An isoleucine on one of the target's β-strands lies among small residues and a lysine, on a sheet that the binder covers with a helix. The target is a bacterial DUF3168 domain-containing protein, possibly just one domain of it, and the binder is a 68-residue helical miniprotein. Every structure and outcome here is a computer's prediction, and none comes from an experiment.

Target sequence: MTLEPTVEQTIVDALVDLLQAIPDIVTATDGRVIPYSDAELPAGTVFTPKSESTAAGAVQMDHDLMANIVLYVADRTAQRTIRSLVAKVYAALATAENNPAGPLGVPQVIRIDDPSKAVKCIQAGDFIGSAQIALTITYRTARWAM

Starting binder sequence: SEEEQRESFIMFLQNFLQFFLYRNPTVGEEVREEALRRFEEAIANPELSEEELEEILQEIAKMVEEAQ

Backbone model:
Amino acid sequence: MTLEPTVEQTIVDALVDLLQAIPDIVTATDGRVIPYSDAELPAGTVFTPKSESTAAGAVQMDHDLMANIVLYVADRTAQRTIRSLVAKVYAALATAENNPAGPLGVPQVIRIDDPSKAVKCIQAGDFIGSAQIALTITYRTARWAM
Amino acid sequence: SEEEQRESFIMFLQNFLQFFLYRNPTVGEEVREEALRRFEEAIANPELSEEELEEILQEIAKMVEEAQ
């Protein structure tokens, strides 16, 4: 049996690949909730908590996929490290947005937005930090496709 | 929507608390349970802003660190 990934799964996979291509990120995953060990950090994961779809003419649908990139670090300069990783993720997203095969290299993707315009960062003590980059990715499919 | 962004932020903070507790394994079970209880109480209060929720999480983290 051959199961093709949905466009949504292709987008998530492209985001995971984007994170994995950043040399400082040791572990990049799809939706991991299990805490990371020292050997796995710095880590990034992609959550997609919601997608909304609207008609795009008679035979197509536009989808707004919420995609949250979450970064985890544990080191003595956690705040500096997390800020550096956020900057590297934004640089990678800028490159991905301009991919000639479509944003993220996915032809169905129309655009990548950061509607919050705010990266959420949190640090506990000197050694533990995390950040969330919340994106909306708009993509188009035929009716009844994902 | 504003409601969806709040839920997303709450999930972010909750995952961070789990990560933080994992990184502080020597804290006793009573402190761990109190940390989780305080956070659950905070997110159940819809009047708290994202900033206030983060401040509460910072207080919880400090409690955990001081208990070690």

That isoleucine is the target's Ile122. From the binder's first helix, Phe12 and Phe16 lie against it, while Phe19, Phe20, Tyr22 and Arg23 reach toward the target's Tyr72, Ile128 and the stretch from Pro35 to Leu41. The binder's third helix adds Leu57 against Ile122 and a salt bridge from Glu50 to the target's Lys120. Each variant is compared with its parent, the best design up to that point. Mutations are always in the binder.

The first variant changes Phe12 to Leu, and it ranks far lower. The phenylalanine ring covers the target's Val70, Lys120, Ile122 and Ser130 through Gln132, whereas the leucine variant cannot be placed on the target with confidence. Leucine is also hydrophobic, so the likely shortfall is in size and shape: a flat ring can span neighboring strands more fully.

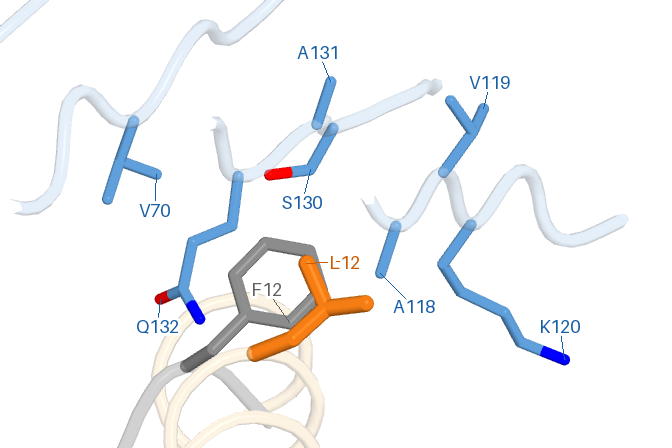
Phe12 to Leu near the target's Val70, Lys120 and Ser130, with the old side chain in gray, the new one in orange and target residues in blue. These views use one predicted model apiece and draw its polar contacts as dashes; some don't hold up in repeat predictions, and the text doesn't count them.

Combining Ser8 to Asn with Phe12 to Leu is predicted to weaken binding greatly. Asn8 keeps hydrogen bonds to the target's Asn68 and Gln132, the latter now involving backbone. Leu12 reaches Lys120, Ile122, Ala131 and Gln132 but misses Val70 and Ser130, which supports the idea that it is too small for this patch.

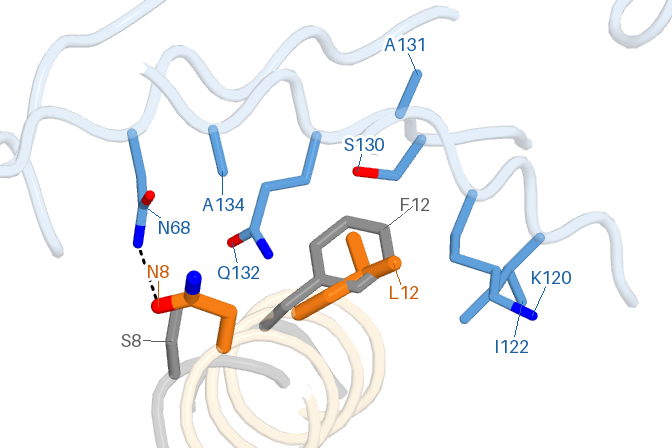
Ser8 to Asn and Phe12 to Leu, with the target's Asn68, Lys120, Ile122 and Gln132.

Glu4 to Asp together with Phe16 to Pro is computed to be highly unfavorable. In the parent, Glu4 forms a salt bridge with the target's Lys50, and Phe16 lies across Ile122 to Ala124 and Ile128 to Ser130. The variant has no reliable bound arrangement. Proline is the natural suspect, since it lacks the backbone NH a helix needs, although the shorter acid could also contribute.

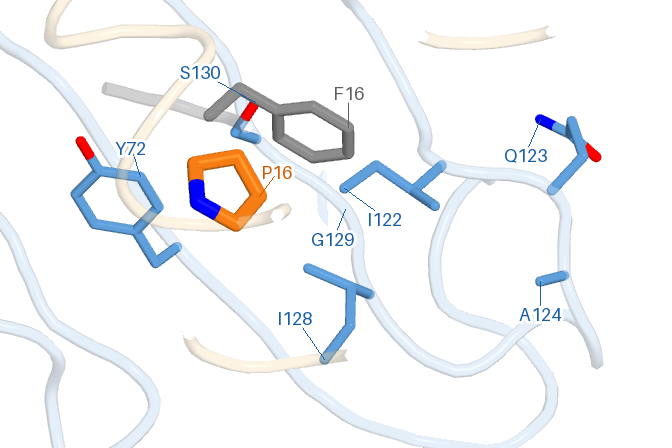
Phe16 to Pro, with the target's Ile122, Ala124, Ile128 and Ser130.

Changing Glu65 to Gln is predicted to be harmless, with no real gain either. Glutamate only grazes the target's Ala124 and Gly125, and glutamine brushes Gly125 and Asp126. At this edge of the interface, the charge seems to matter little.

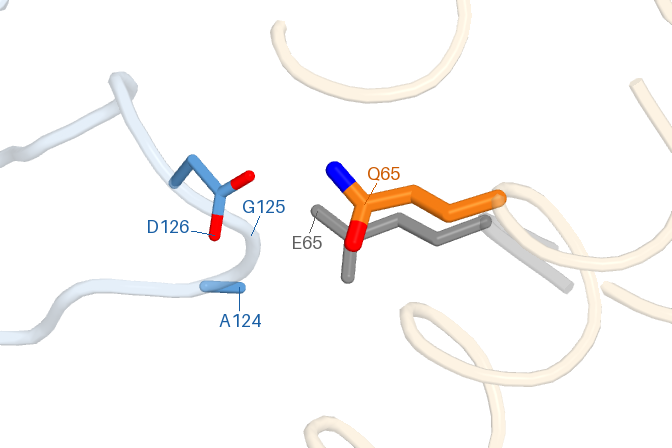
Glu65 to Gln beside the target's Ala124, Gly125 and Asp126.

A variant with Ser8 to Asp and Phe19 to Ile ranks much lower than the parent. Ser8 normally hydrogen-bonds to the target's Asn68 and Gln132, and Phe19 rests against Leu41, Tyr72, Val73 and Ile128. With both changed, the binder's placement becomes uncertain. A partly buried charge or a β-branched replacement for the ring could each be costly, and this pair cannot tell us which.

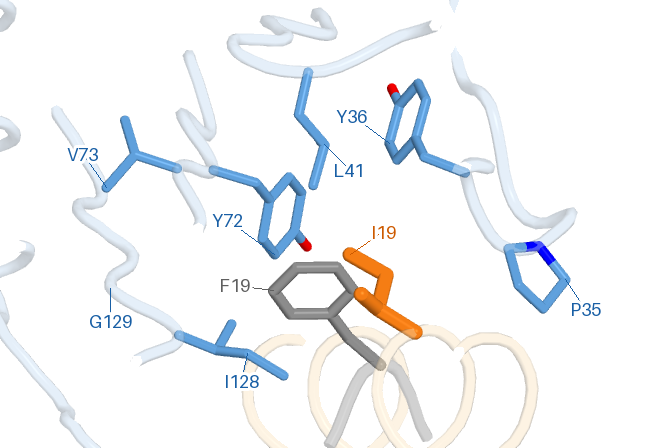
Phe19 to Ile, with the target's Leu41, Tyr72, Val73 and Ile128.

With Glu65 to Asp, the ranking is essentially unchanged. The shorter side chain gives up a faint touch on the target's Ala124 and keeps one on Gly125, so there is apparently little to lose.

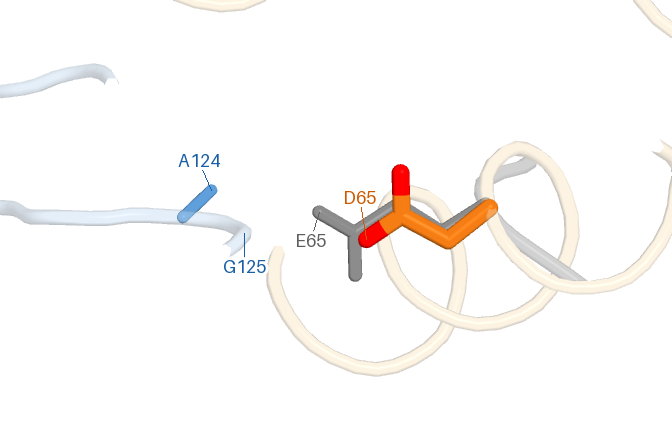
Glu65 to Asp near the target's Ala124 and Gly125.

Phe16 to Met plus Leu57 to Ile is predicted to diminish binding sharply. Met16 retains the target's Ile122, Ile128 and Ser130 but leaves Gln123, Ala124 and Gly129, and Ile57 has no lasting contact where leucine met Ile122. The binder's Glu50 also loses its salt bridge to Lys120, and its Gln58 loses a hydrogen bond to the Gln123 backbone. The third helix appears to loosen its hold, though either mutation might be responsible.

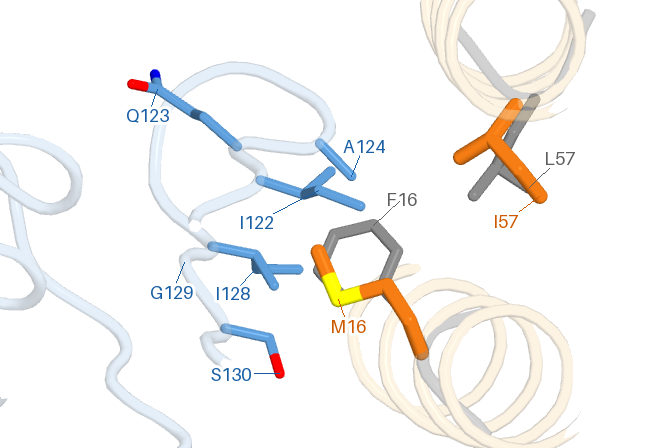
Phe16 to Met and Leu57 to Ile, with the target's Ile122, Gln123, Ala124 and Ile128.

Next come Phe9 to Lys and Tyr22 to Arg, a pair predicted to be very harmful. Phe9 leans on the target's Lys120, but Lys9 merely skims Ala118, perhaps repelled by the like charge. Arg22 still meets Pro35, as tyrosine does. Elsewhere, the binder's Phe12 comes off Val70 and its Ser8 loses the hydrogen bond to Asn68, suggesting that the whole helix sits differently.

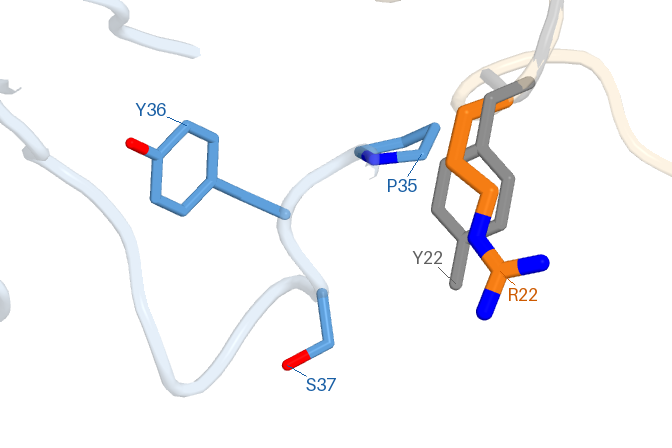
Tyr22 to Arg beside the target's Pro35, Tyr36 and Ser37.

Mutating Phe12 to Lys drops the design far down the ranking. The ring's broad contact around the target's Val70 and Ile122 gives way to a complex with no dependable geometry. A flexible, positively charged side chain is probably a poor match for a largely nonpolar patch bordered by Lys120.

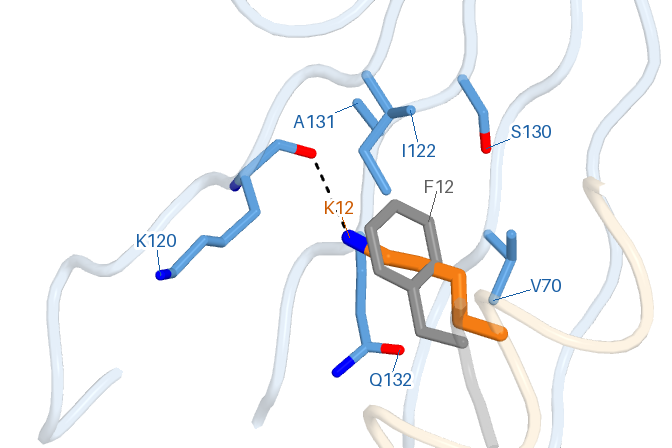
Phe12 to Lys, with the target's Val70, Lys120, Ile122 and Ser130.

Phe20 to Gln with Glu50 to Ala is computed to be unfavorable. Gln20 stays against the target's Ile128 but no longer covers Ala124, and Ala50 cannot form the salt bridge to Lys120. A new contact between the binder's Arg23 and the target's Ala74 evidently does not compensate. Both a hydrophobic contact and a charge pair go at once, so their costs cannot be separated.

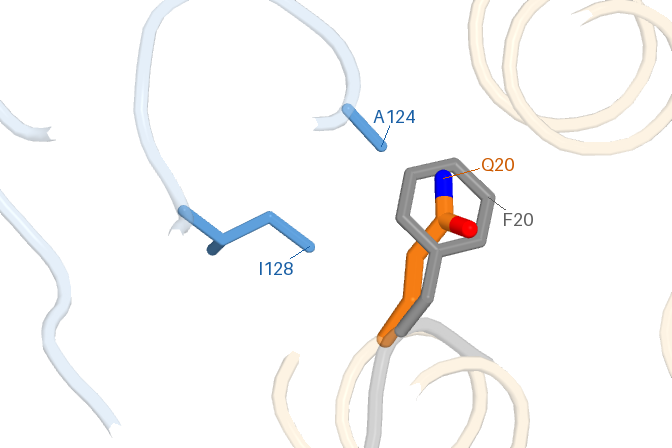
Phe20 to Gln near the target's Ala124 and Ile128.

Phe12 to Trp together with Arg23 to Lys is predicted to strengthen binding, and this variant becomes the parent. Trp12 keeps everything phenylalanine touches, extends to the target's Cys121 and hydrogen-bonds to Ser130. Tryptophan offers a wider flat surface and a ring NH, which suits a nonpolar patch with a serine in it. Lys23 preserves the salt bridge to Asp38 and the contact with Ile128, and adds a hydrogen bond to the Tyr36 backbone. The tryptophan fits the size trend at position 12, but either mutation could contribute to the gain.

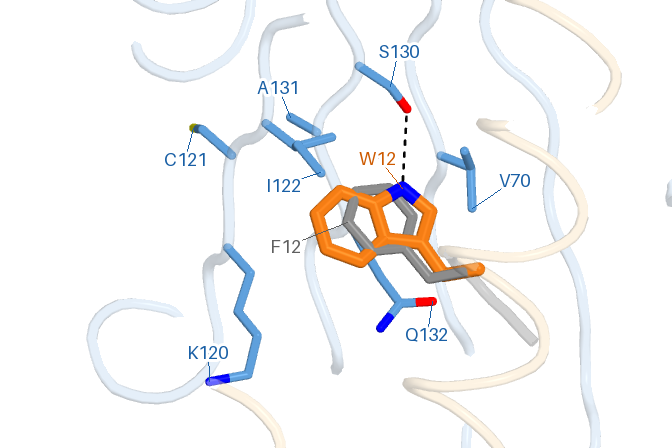
Phe12 to Trp, with the target's Val70, Cys121, Ile122 and Ser130.

On this new parent, Glu50 to Leu ranks far lower. The salt bridge to the target's Lys120 disappears, and leucine finds no stable partner. The binder's Phe9 moves from Lys120 to Ala118, while Trp12 trades Cys121 and Ile122 for Ala118 and Val119. The charge pair may therefore help hold the binder in register along the strand.

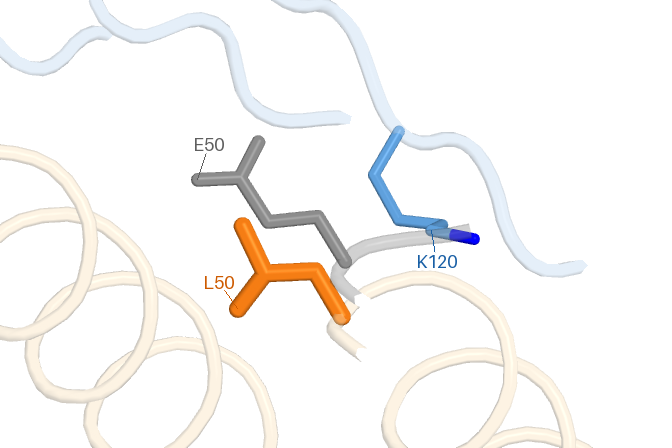
Glu50 to Leu beside the target's Lys120.

Phe19 to Gln and Glu65 to Lys together are computed to be about neutral, so the parent stays. Gln19 gives up the target's Ile34, Leu41, Val73 and Ile128, keeps Tyr72, and moves against Pro35 and Tyr36. It hydrogen-bonds to the Tyr36 backbone, a bond that the binder's Lys23 loses. Lys65 forms a salt bridge with Asp126. The new polar contacts may offset the lost hydrophobic ones, or both changes may simply be mild.

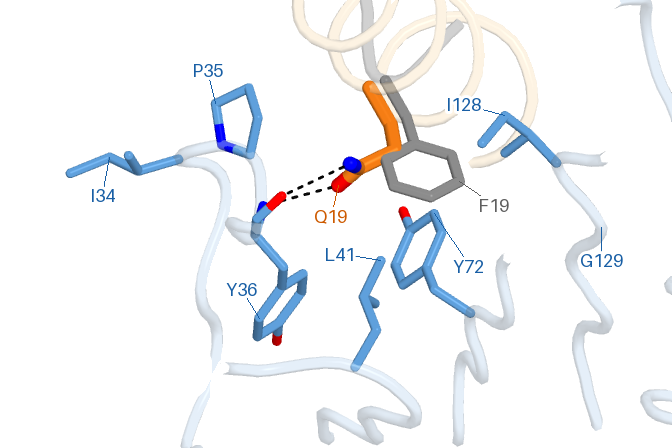
Phe19 to Gln, with the target's Pro35, Tyr36, Leu41 and Tyr72.

Phe16 to Leu on its own is predicted to boost binding, and it joins Trp12 and Lys23 in the parent. Leucine keeps the target's Ile122, Ala124 and Ser130, releases Gln123, Ile128 and Gly129, and gains Tyr72. The binder's Ala61 and Glu65 now settle against Ala124 and Gly125. Its Phe19 shifts from Ile34 and Val73 toward Pro35, and Lys23 loses its bond to Tyr36. One reading is that a compact side chain next to the bulky Trp12 lets the third helix approach more closely. A smaller residue can improve the fit of its neighbors.

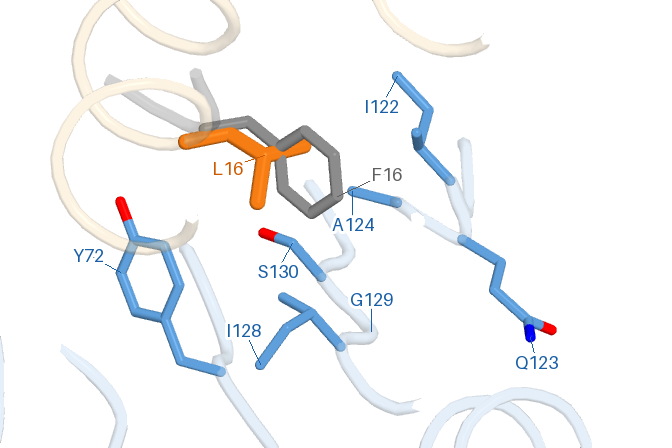
Phe16 to Leu, with the target's Tyr72, Ile122, Ala124 and Ser130.

Replacing Tyr22 with Lys is predicted to be strongly harmful. Locally it looks attractive: lysine keeps the target's Pro35, hydrogen-bonds to its backbone and adds Tyr36. However, the binder's Trp12 leaves Val70 and Ile122 for Ala118 and Val119, and Phe19 loses Pro35. Tyrosine stacked on proline may help position the helix, and extra contacts at the rim apparently cannot repay a displaced center.

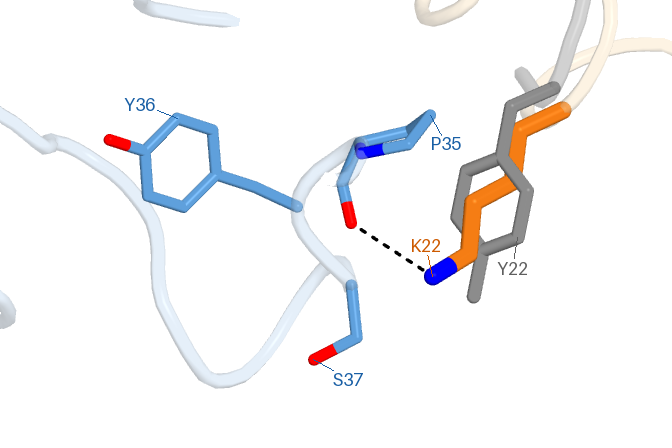
Tyr22 to Lys beside the target's Pro35, Tyr36 and Ser37.

Asn15 to Arg with Lys23 to Arg ranks level with the parent and is not carried forward. Asn15 is only loosely near the target's Val33, Phe47 and Tyr72, whereas Arg15 lies against Phe47. Arg23 makes the same Asp38 salt bridge and Ile128 contact as lysine. Either basic residue seems to serve, which hints, without proving it, that Trp12 supplied the earlier gain.

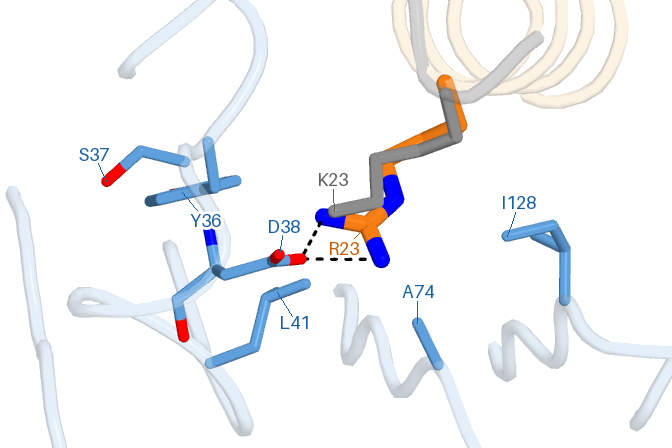
Lys23 to Arg, with the target's Tyr36, Asp38 and Ile128.

The pairing of Ser1 to Trp and Leu16 to Met is predicted to weaken binding substantially. Ser1 has no regular partner, while Trp1 spreads over the target's Lys50, Glu52, Asp64 and Met66. Met16 keeps leucine's contacts and adds Ile128. Meanwhile, the binder's Glu4 loses its salt bridge to Lys50, and Trp12 loses Val70. The new ring may crowd the end of the helix, or methionine may be too flexible, and the contacts do not settle the matter.

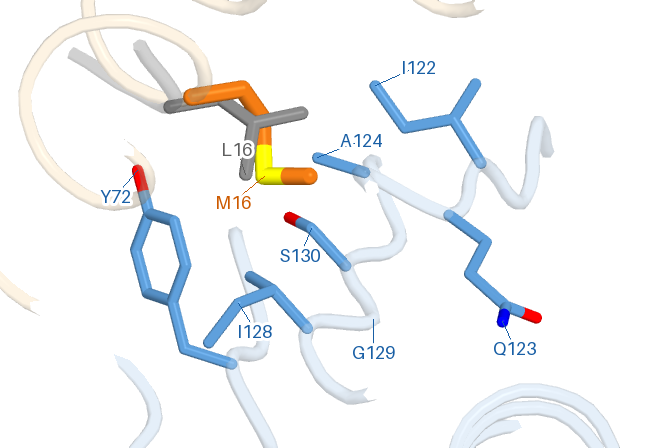
Leu16 to Met, with the target's Tyr72, Ile122, Ala124 and Ile128.

Tyr22 to Arg alongside Glu65 to Asp ranks far below the parent. Arg22 hydrogen-bonds to the target's Pro35 backbone and reaches Tyr36 and Ser37, but comes close to the like charge of Arg32. Glu65 in this parent hydrogen-bonds to the Asp126 backbone, and Asp65 bonds to that of Gly125 instead. Once again Trp12 slides from Val70 and Ile122 toward Ala118 and Val119. The resemblance to the Lys22 variant points to position 22, particularly as Asp65 is tolerated on the starting design.

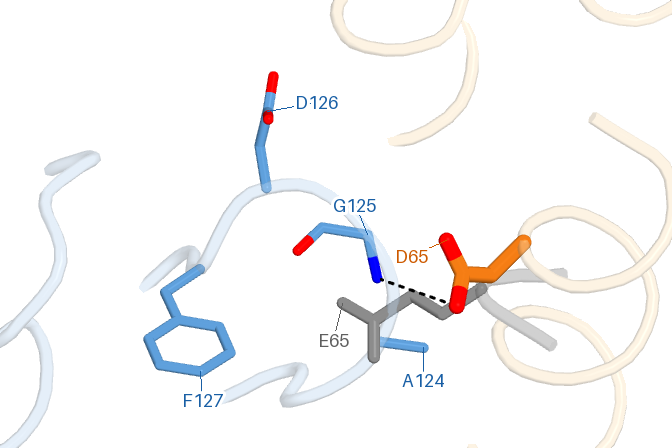
Glu65 to Asp beside the target's Ala124, Gly125 and Asp126.

The best design overall carries Phe12 to Trp, Phe16 to Leu and Arg23 to Lys. It ranks higher than the start, and its interface is predicted with confidence.

Final binder sequence: SEEEQRESFIMWLQNLLQFFLYKNPTVGEEVREEALRRFEEAIANPELSEEELEEILQEIAKMVEEAQ

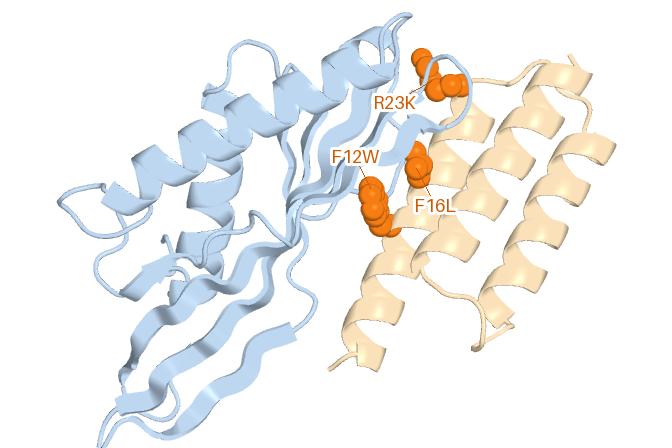
The final complex, with the target in pale blue, the binder in pale orange and the side chains that differ from the start as orange spheres.

For this target, the predictions favor a large aromatic at binder position 12, seated over the target's Val70 and Ile122, with tryptophan also able to hydrogen-bond to Ser130. Beside it, they favor a compact, hydrophobic leucine at 16. Phenylalanines at 9, 19 and 20 extend the interface toward the target's Lys120, Tyr72 and Ile128, although glutamine at 19 is tolerated in company with Lys65. Tyrosine is preferred at 22, against the target's Pro35, and either lysine or arginine at 23, opposite Asp38. Glu4 pairs with the target's Lys50. Glu50 is also worth keeping, since both variants that replace it rank lower, even though its bridge to Lys120 is not among the final model's contacts. Position 65 is comparatively permissive.

The predictions disfavor leucine or lysine at 12, leucine at 50 and a basic residue at 22. Proline and methionine at 16 deserve caution, though each is seen only alongside another mutation. Above all, they disfavor changes that add contacts at the rim while drawing the aromatic at 12 away from the target's Val70 and Ile122.